# Substitutions in a minibinder against a Trm112 family protein

The target is a Trm112 family protein from a Bryobacteraceae bacterium.

Target sequence: MPVDKELLEILCCPVTRVPLRLASPELVARINERVRAGALKYQNGATVKDELQEALLTTDGLRIYAVRDDIPIMLADESIPVDQFDEELKQAILHEATAAGAEASST

Starting binder sequence: SEEEEEEEREYLKELVILWILFQEDPQEEIVEEFIEVVRKVKKNRSLKKLVKTLVKNFILFIKKHLPPEDAEEFIDILEEIIDDDD

Backbone model:
Amino acid sequence: MPVDKELLEILCCPVTRVPLRLASPELVARINERVRAGALKYQNGATVKDELQEALLTTDGLRIYAVRDDIPIMLADESIPVDQFDEELKQAILHEATAAGAEASST
Amino acid sequence: SEEEEEEEREYLKELVILWILFQEDPQEEIVEEFIEVVRKVKKNRSLKKLVKTLVKNFILFIKKHLPPEDAEEFIDILEEIIDDDD
Repeated sequence: MPVDKELLEILCCPVTRVPLRLASPELVARINERVRAGALKYQNGATVKDELQEALLTTDGLRIYAVRDDIPIMLADESIPVDQFDEELKQAILHEATAAGAEASST
Repeated sequence: SEEEEEEEREYLKELVILWILFQEDPQEEIVEEFIEVVRKVKKNRSLKKLVKTLVKNFILFIKKHLPPEDAEEFIDILEEIIDDDD
């Protein structure tokens, strides 16, 4: 099992130290469409060439971390910035990243 | 027991802290501390898969941040620890 609940409870964003959420399979498929199109870049500027097995969303809505070969790639400069996505997908990502209930009510 | 679970959780949290610290300042002393903590947590077979995931991620950090000649020895140690089939 690549990323389970126990692992998510101890992981955090290496940049902002906020918790992570596991993206739905549907969201991962949409992110992977952008990967296949060569449209995404890591924080370090390199093009994302390989599809994600799973995606970890930071609860601050800023970054995505890829899971590949059952390993979450928790390298800060290999995060995928959320602000590069087209508006439709960006909104879907932000919704899942921040949909944890009470915090979603802030304005 | 509750005491054993608390101790194990603290070790796992320490491993994640060392991940963060190493990426901020990739000192070999942090790698040595990571290895020491892994040896402590490895005793618990129920955490074997979780520890293995944490170690594999740290190997990526080492490869990214240390010269290959320095990284190779640490990687060999970490791989041996997680390949111990107990």

All structures and effects on binding described here are computed predictions, not measurements.

## 1. L12→K and L50→A

How does the starting binder, our first template, respond to L12→K in helix 1 and L50→A in helix 3?

Prediction: The mutant scores below the template. K12 still lies against target I10, but the short A50 loses that residue while keeping target E6 and L7. Binder K56 and L60 also lose target I71 and I73. Reduced hydrophobic packing may explain the drop.

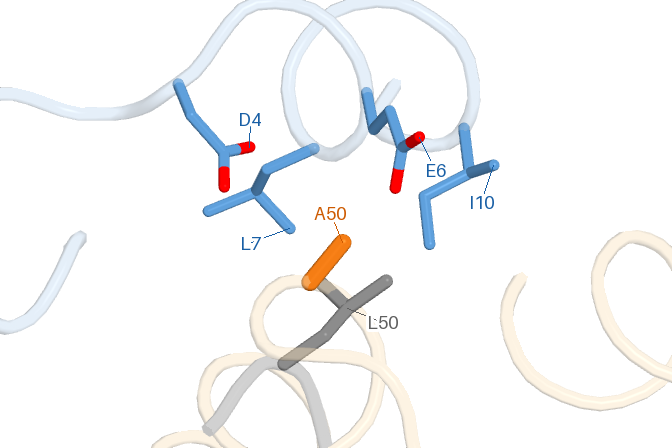
L50→A near target D4, E6, L7 and I10, with the old side chain gray, the new one orange and target residues blue. Only one of the repeated predictions is pictured each time, with dashes for its possible hydrogen bonds; the description keeps to bonds found in a majority of the models.

## 2. E72→Q

What does removing a charge in helix 4 with E72→Q do?

Prediction: The substitution is neutral, and the template stays. Neither side chain makes lasting contact with the target.

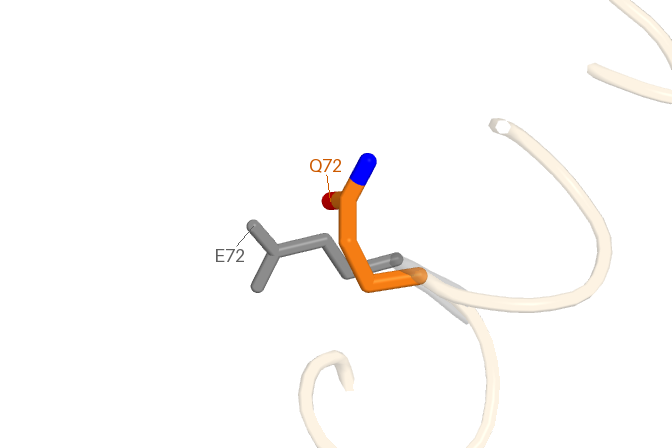
E72→Q, with no target residue close enough to draw.

## 3. E24→D and L54→N

What follows from E24→D in helix 1 and L54→N in helix 3?

Prediction: The mutant is far inferior by the score and cannot be placed reliably on the target. In the template, E24 forms a salt bridge with target R17, and L54 rests on target I10. Aspartate may fall short of the arginine, and polar asparagine may suit a hydrophobic contact poorly.

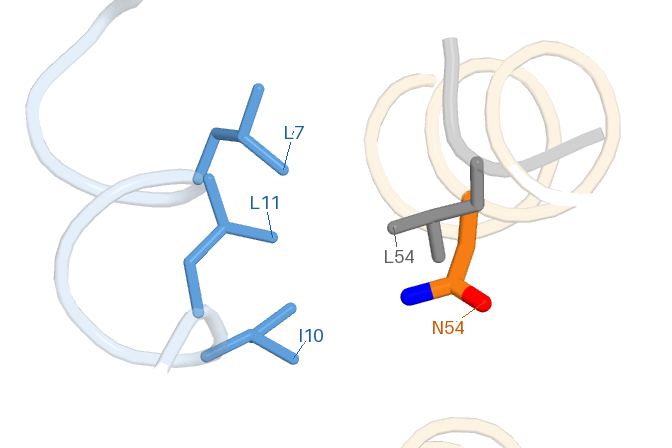
L54→N near target L7, I10 and L11.

## 4. T53→I

How does T53→I in helix 3 fare?

Prediction: It is expected to enhance affinity, and the mutant becomes the template. Both side chains contact target L7 and P72. Isoleucine keeps threonine's branching but has more hydrocarbon and no hydroxyl, which probably suits these nonpolar partners better.

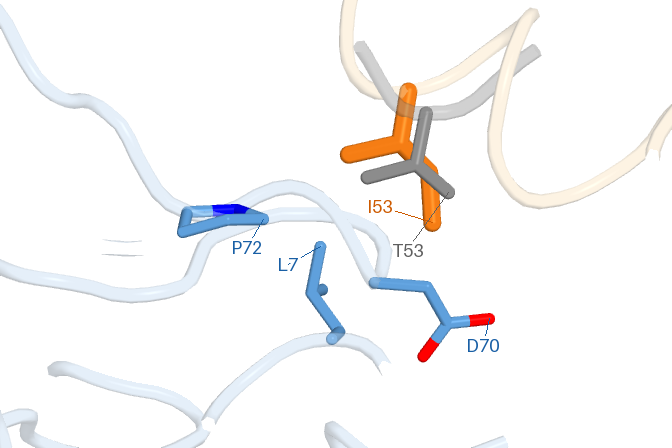
T53→I near target L7, D70 and P72.

## 5. R9→H and N57→E

What happens with R9→H in helix 1 and N57→E in helix 3?

Prediction: This mutant is a poorer predicted binder. H9 gives up the salt bridge to target E9. N57 hydrogen-bonds to the backbone of target P72 and M74, whereas E57 keeps that bonding only at M74. Asparagine can both donate and accept hydrogen bonds, while a charged glutamate side chain can only accept. Either loss could matter.

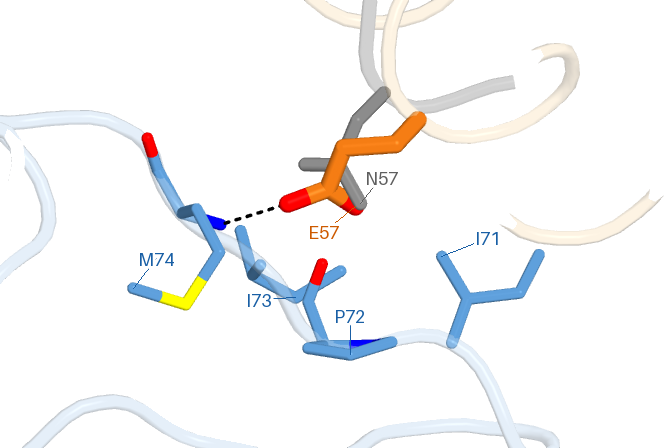
N57→E near target I71, P72, I73 and M74.

## 6. L47→K and E80→R

What comes of adding positive charge through L47→K in helix 3 and E80→R in helix 4?

Prediction: The mutant scores level with the template, which is retained. K47 makes a salt bridge to target E6 where leucine had no stable contact, and position 80 stays uninvolved. The new bridge brings no net gain in this pairing.

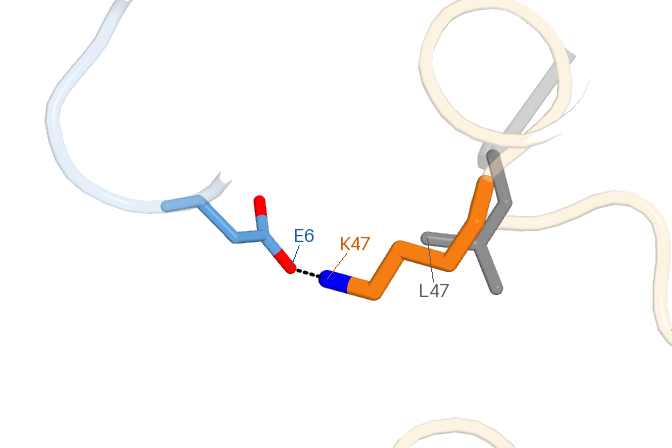
L47→K near target E6.

## 7. L21→P and I53→F

How do L21→P in helix 1 and I53→F in helix 3 compare with the template?

Prediction: The pair is strongly deleterious. F53 keeps target L7 but loses P72. Position 21 had only grazed target R17, yet binder E24 now loses its salt bridge to that arginine. Proline lacks the backbone NH that a helix uses, so it may distort this stretch.

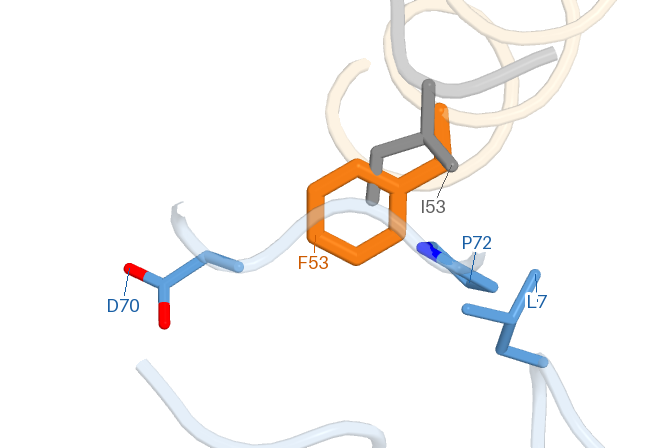
I53→F near target L7, D70 and P72.

## 8. W19→V and N57→W

What if W19→V removes a tryptophan from helix 1 while N57→W adds one to helix 3?

Prediction: Affinity is expected to fall sharply. V19 loses the contacts with target L11 and M74. W57 picks both up and still hydrogen-bonds to the P72 backbone, but no longer to that of M74. Binder L60 also loses target I73. The ring may fit poorly against this loop, though neither substitution is tested alone.

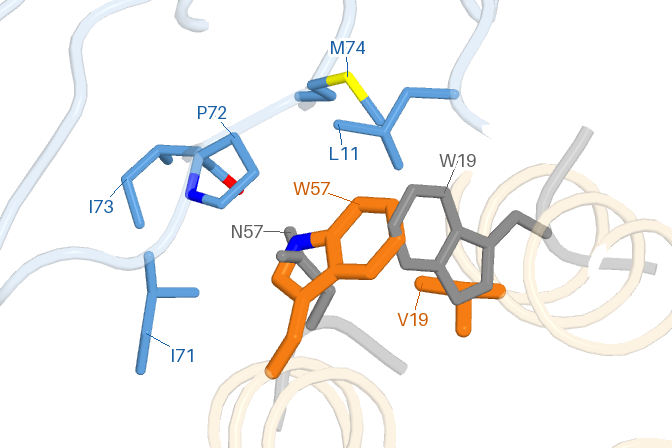
N57→W and W19→V near target L11, I71, P72, I73 and M74.

## 9. K13→V and L50→Y

What is the effect of K13→V in helix 1 with L50→Y in helix 3?

Prediction: The score hardly moves, so the template stays. Y50 retains target E6 and L7 and hydrogen-bonds to D4 and E6, while binder K49 gains a salt bridge to target D4. V13 loses a glancing contact with target I10, and binder I20 and L54 lose target P14 and I10. Gains and losses may cancel.

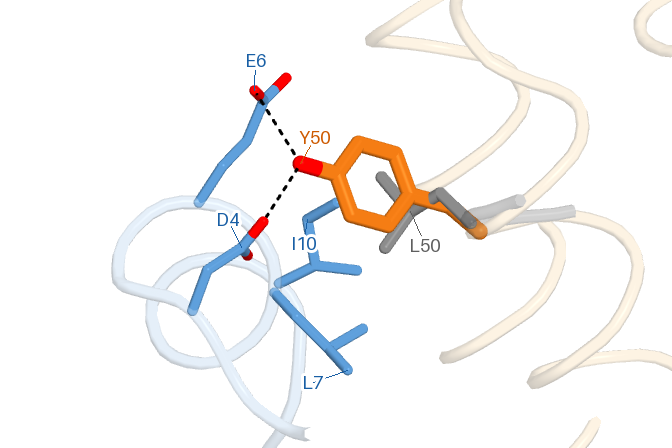
L50→Y near target D4, E6, L7 and I10.

## 10. I20→E and E24→I

Can I20→E and E24→I exchange side chains within helix 1?

Prediction: The mutant scores far below the template. I20's packing against target P14 and R17 is gone, and E20 only brushes target C12. I24 cannot form a salt bridge with target R17. Binder L54 also loses target I10, and N57 its hydrogen bond to target M74. The placement of charge and hydrocarbon evidently matters, since composition is unchanged.

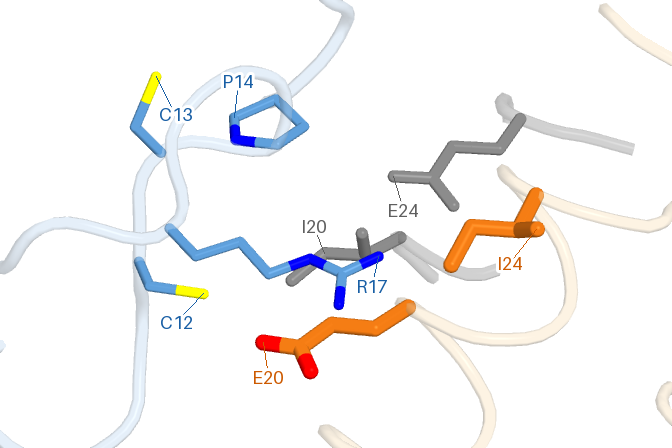
I20→E and E24→I near target C12, C13, P14 and R17.

## 11. F61→A

What does trimming a ring from helix 3 with F61→A do?

Prediction: It is expected to reduce affinity. F61 covers target M74 and L75, whereas alanine only just reaches L75. Binder Q23 and L60 gain contact with target L75, and W19 trades target L11 for P14, but this rearrangement apparently fails to compensate.

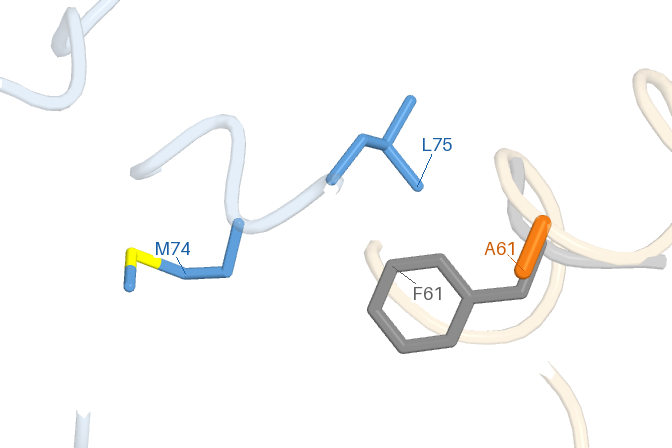
F61→A near target M74 and L75.

## 12. W19→L and F61→A

And if F61→A comes with W19→L in helix 1?

Prediction: The mutant is superior by the score and becomes the template. L19 and A61 only skim target M74 and L75, respectively. Binder Q23 and L60 settle against target L75 and K64 against D77, while L54 and L60 lose target I10 and I73. Since F61→A alone scores lower, W19→L makes the difference in this combination. Removing both rings may let the target loop sit more comfortably, but the contacts do not establish that.

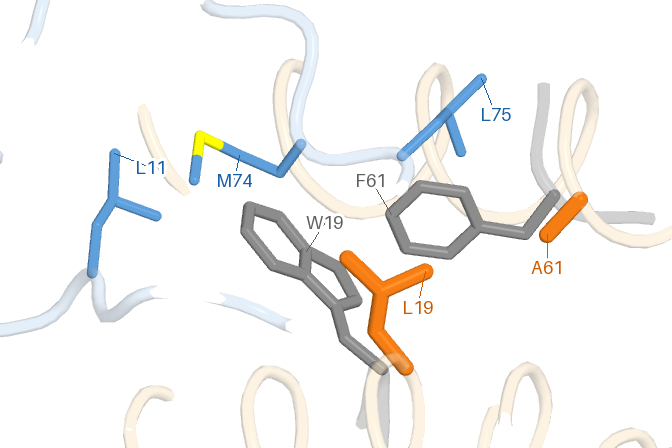
W19→L and F61→A near target L11, M74 and L75.

## 13. I20→Y and I53→Y

How do tyrosines fare when I20→Y enters helix 1 and I53→Y helix 3?

Prediction: The result is a poorer predicted binder. Y20 keeps target P14 and R17 and adds a backbone hydrogen bond at C12. Y53 touches target L7 but loses P72, as F53 did. An aromatic ring may be too bulky there, although both mutants carry another substitution.

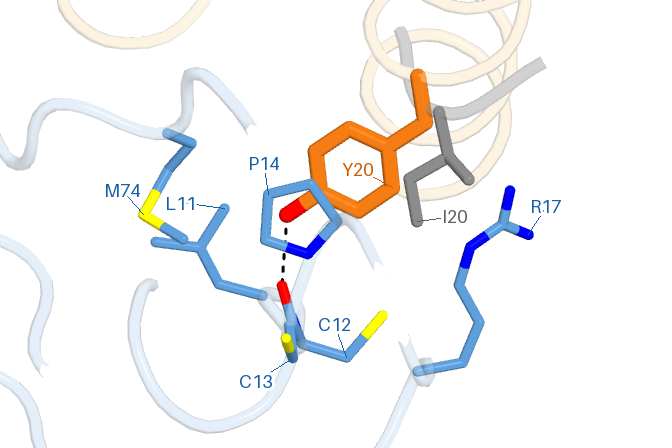
I20→Y near target L11, C12, C13, P14, R17 and M74.

## 14. K49→D and L60→T

What results from K49→D and L60→T, both in helix 3?

Prediction: The pair is neutral and is not carried forward. D49 loses contact with target M1 and a hydrogen bond to the P2 backbone, suggesting that these are dispensable. The smaller T60 still reaches target L75.

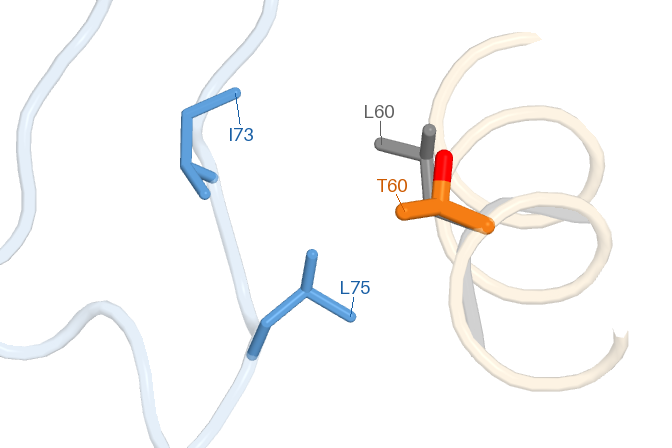
L60→T near target I73 and L75.

## 15. R9→N and N57→L

How does the template take R9→N in helix 1 and N57→L in helix 3?

Prediction: The mutant is inferior by the score. N9 loses the salt bridge to target E9. L57 contacts target I71, I73, M74 and L75, but its side chain cannot hydrogen-bond to their loop's backbone. Binder L60 also loses target L75. The added packing apparently does not make up for these losses.

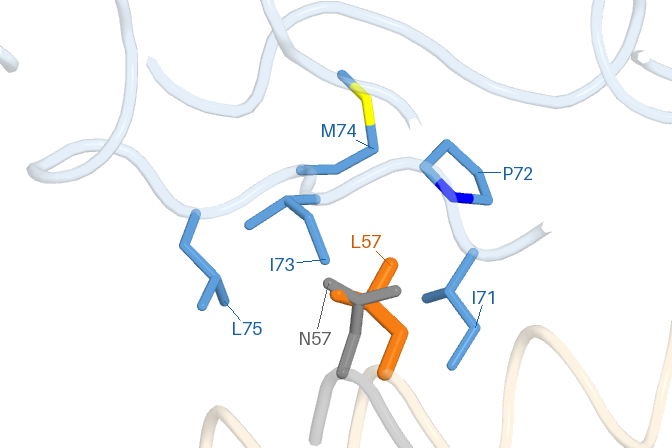
N57→L near target I71, P72, I73, M74 and L75.

## 16. Q23→K and L60→Y

What about Q23→K in helix 1 together with L60→Y in helix 3?

Prediction: These substitutions are highly deleterious, leaving no dependable model of the complex. In the template, Q23 hydrogen-bonds to the backbone of target M74 and A76, and both Q23 and L60 contact target L75. Lysine cannot reproduce an amide's donor and acceptor pattern, and tyrosine may crowd the loop.

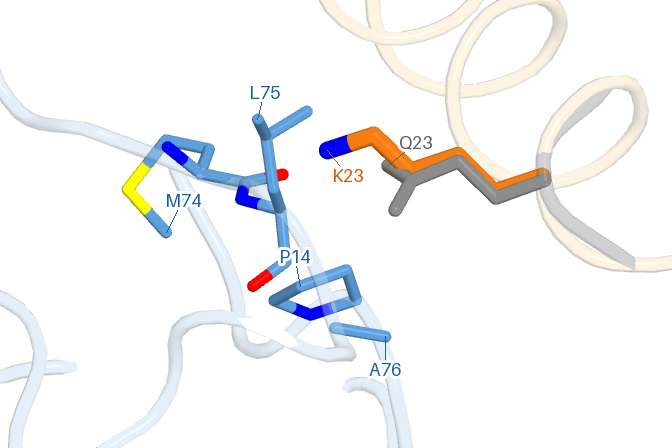
Q23→K, laid onto the template's pose, near target P14, M74, L75 and A76.

## 17. L47→K and V51→A

What happens when L47→K is paired with V51→A, also in helix 3?

Prediction: This mutant is a better predicted binder and becomes the template. K47 again forms a salt bridge with target E6, as binder R9 now does too. Binder V16 gains target L11, and L50 gains D4. Position 51 has no persistent target contact, so any effect is probably indirect. L47→K was neutral with E80→R on an earlier template, so neither substitution can take sole credit.

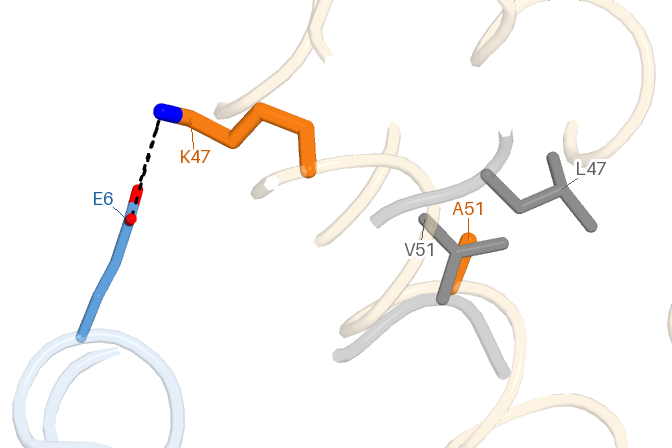
L47→K and V51→A near target E6, with the old binder laid onto the new pose.

## 18. L21→E and L50→I

How do L21→E in helix 1 and L50→I in helix 3 perform?

Prediction: Affinity is expected to stay about the same, and the template is kept. E21, like leucine, only grazes target R17. I50 holds target E6 and L7 but loses D4. Binder R9 exchanges its bridge to target E6 for contact with I10, S46 hydrogen-bonds to target E6, and V16 and I53 lose target L11 and L7. This region seems to tolerate several arrangements.

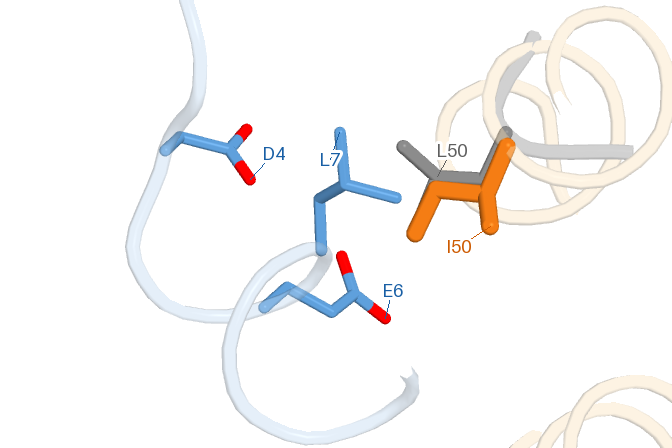
L50→I near target D4, E6 and L7.

## 19. Q23→G and K64→T

What do Q23→G in helix 1 and K64→T in helix 3 do?

Prediction: The mutant scores far below the template. G23 has no side chain to hydrogen-bond with the backbone of target M74 and A76. T64 loses the salt bridges to target D77 and E78 and only brushes L75 and E78. Together they probably loosen the hold on this loop from both helices.

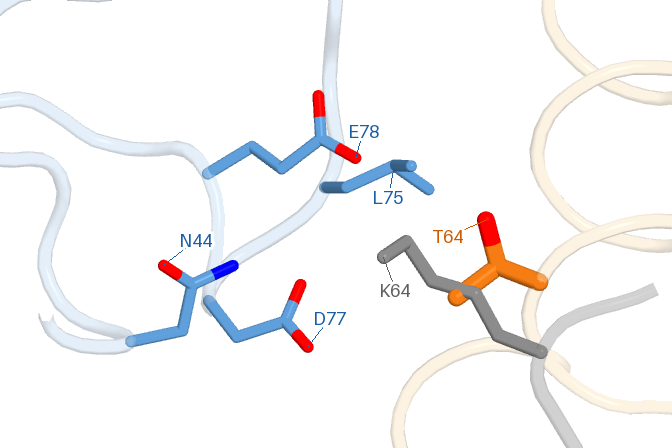
K64→T near target N44, L75, D77 and E78.

## What this target wants from a binder

The best design is mutant 17, carrying W19→L, L47→K, V51→A, T53→I and F61→A. It scores far above the starting binder, and its interface is predicted with confidence.

Final binder sequence: SEEEEEEEREYLKELVILLILFQEDPQEEIVEEFIEVVRKVKKNRSKKKLAKILVKNFILAIKKHLPPEDAEEFIDILEEIIDDDD

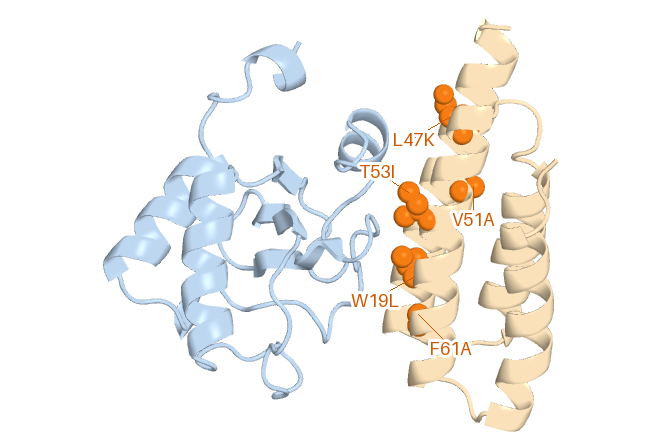
The final complex, with the target pale blue, the binder pale orange and side chains that differ from the start as orange spheres.

The predictions favor amides at binder positions 23 and 57, where Q23 and N57 hydrogen-bond to the backbone of target P72, M74 and A76. They also favor complementary charges: binder E24 facing target R17, K64 facing D77 and E78, R9 facing E6 and E9, and K47 facing E6. Most of this evidence comes from paired substitutions, so individual contributions are uncertain.

For packing, they favor moderate hydrophobic side chains: binder I53 against target L7 and P72, L12 and V16 against I10, and I20 against P14 and R17. Binder position 50 tolerates leucine, isoleucine or tyrosine, and position 60 leucine or threonine. L19 with A61 is preferred to the original aromatic pair.

The predictions argue against F61→A while W19 remains, and against giving up the loop's backbone hydrogen bonds or the salt bridge to target R17. With less certainty, they also disfavor aromatic rings at binder position 53, asparagine at 54 and proline within helix 1.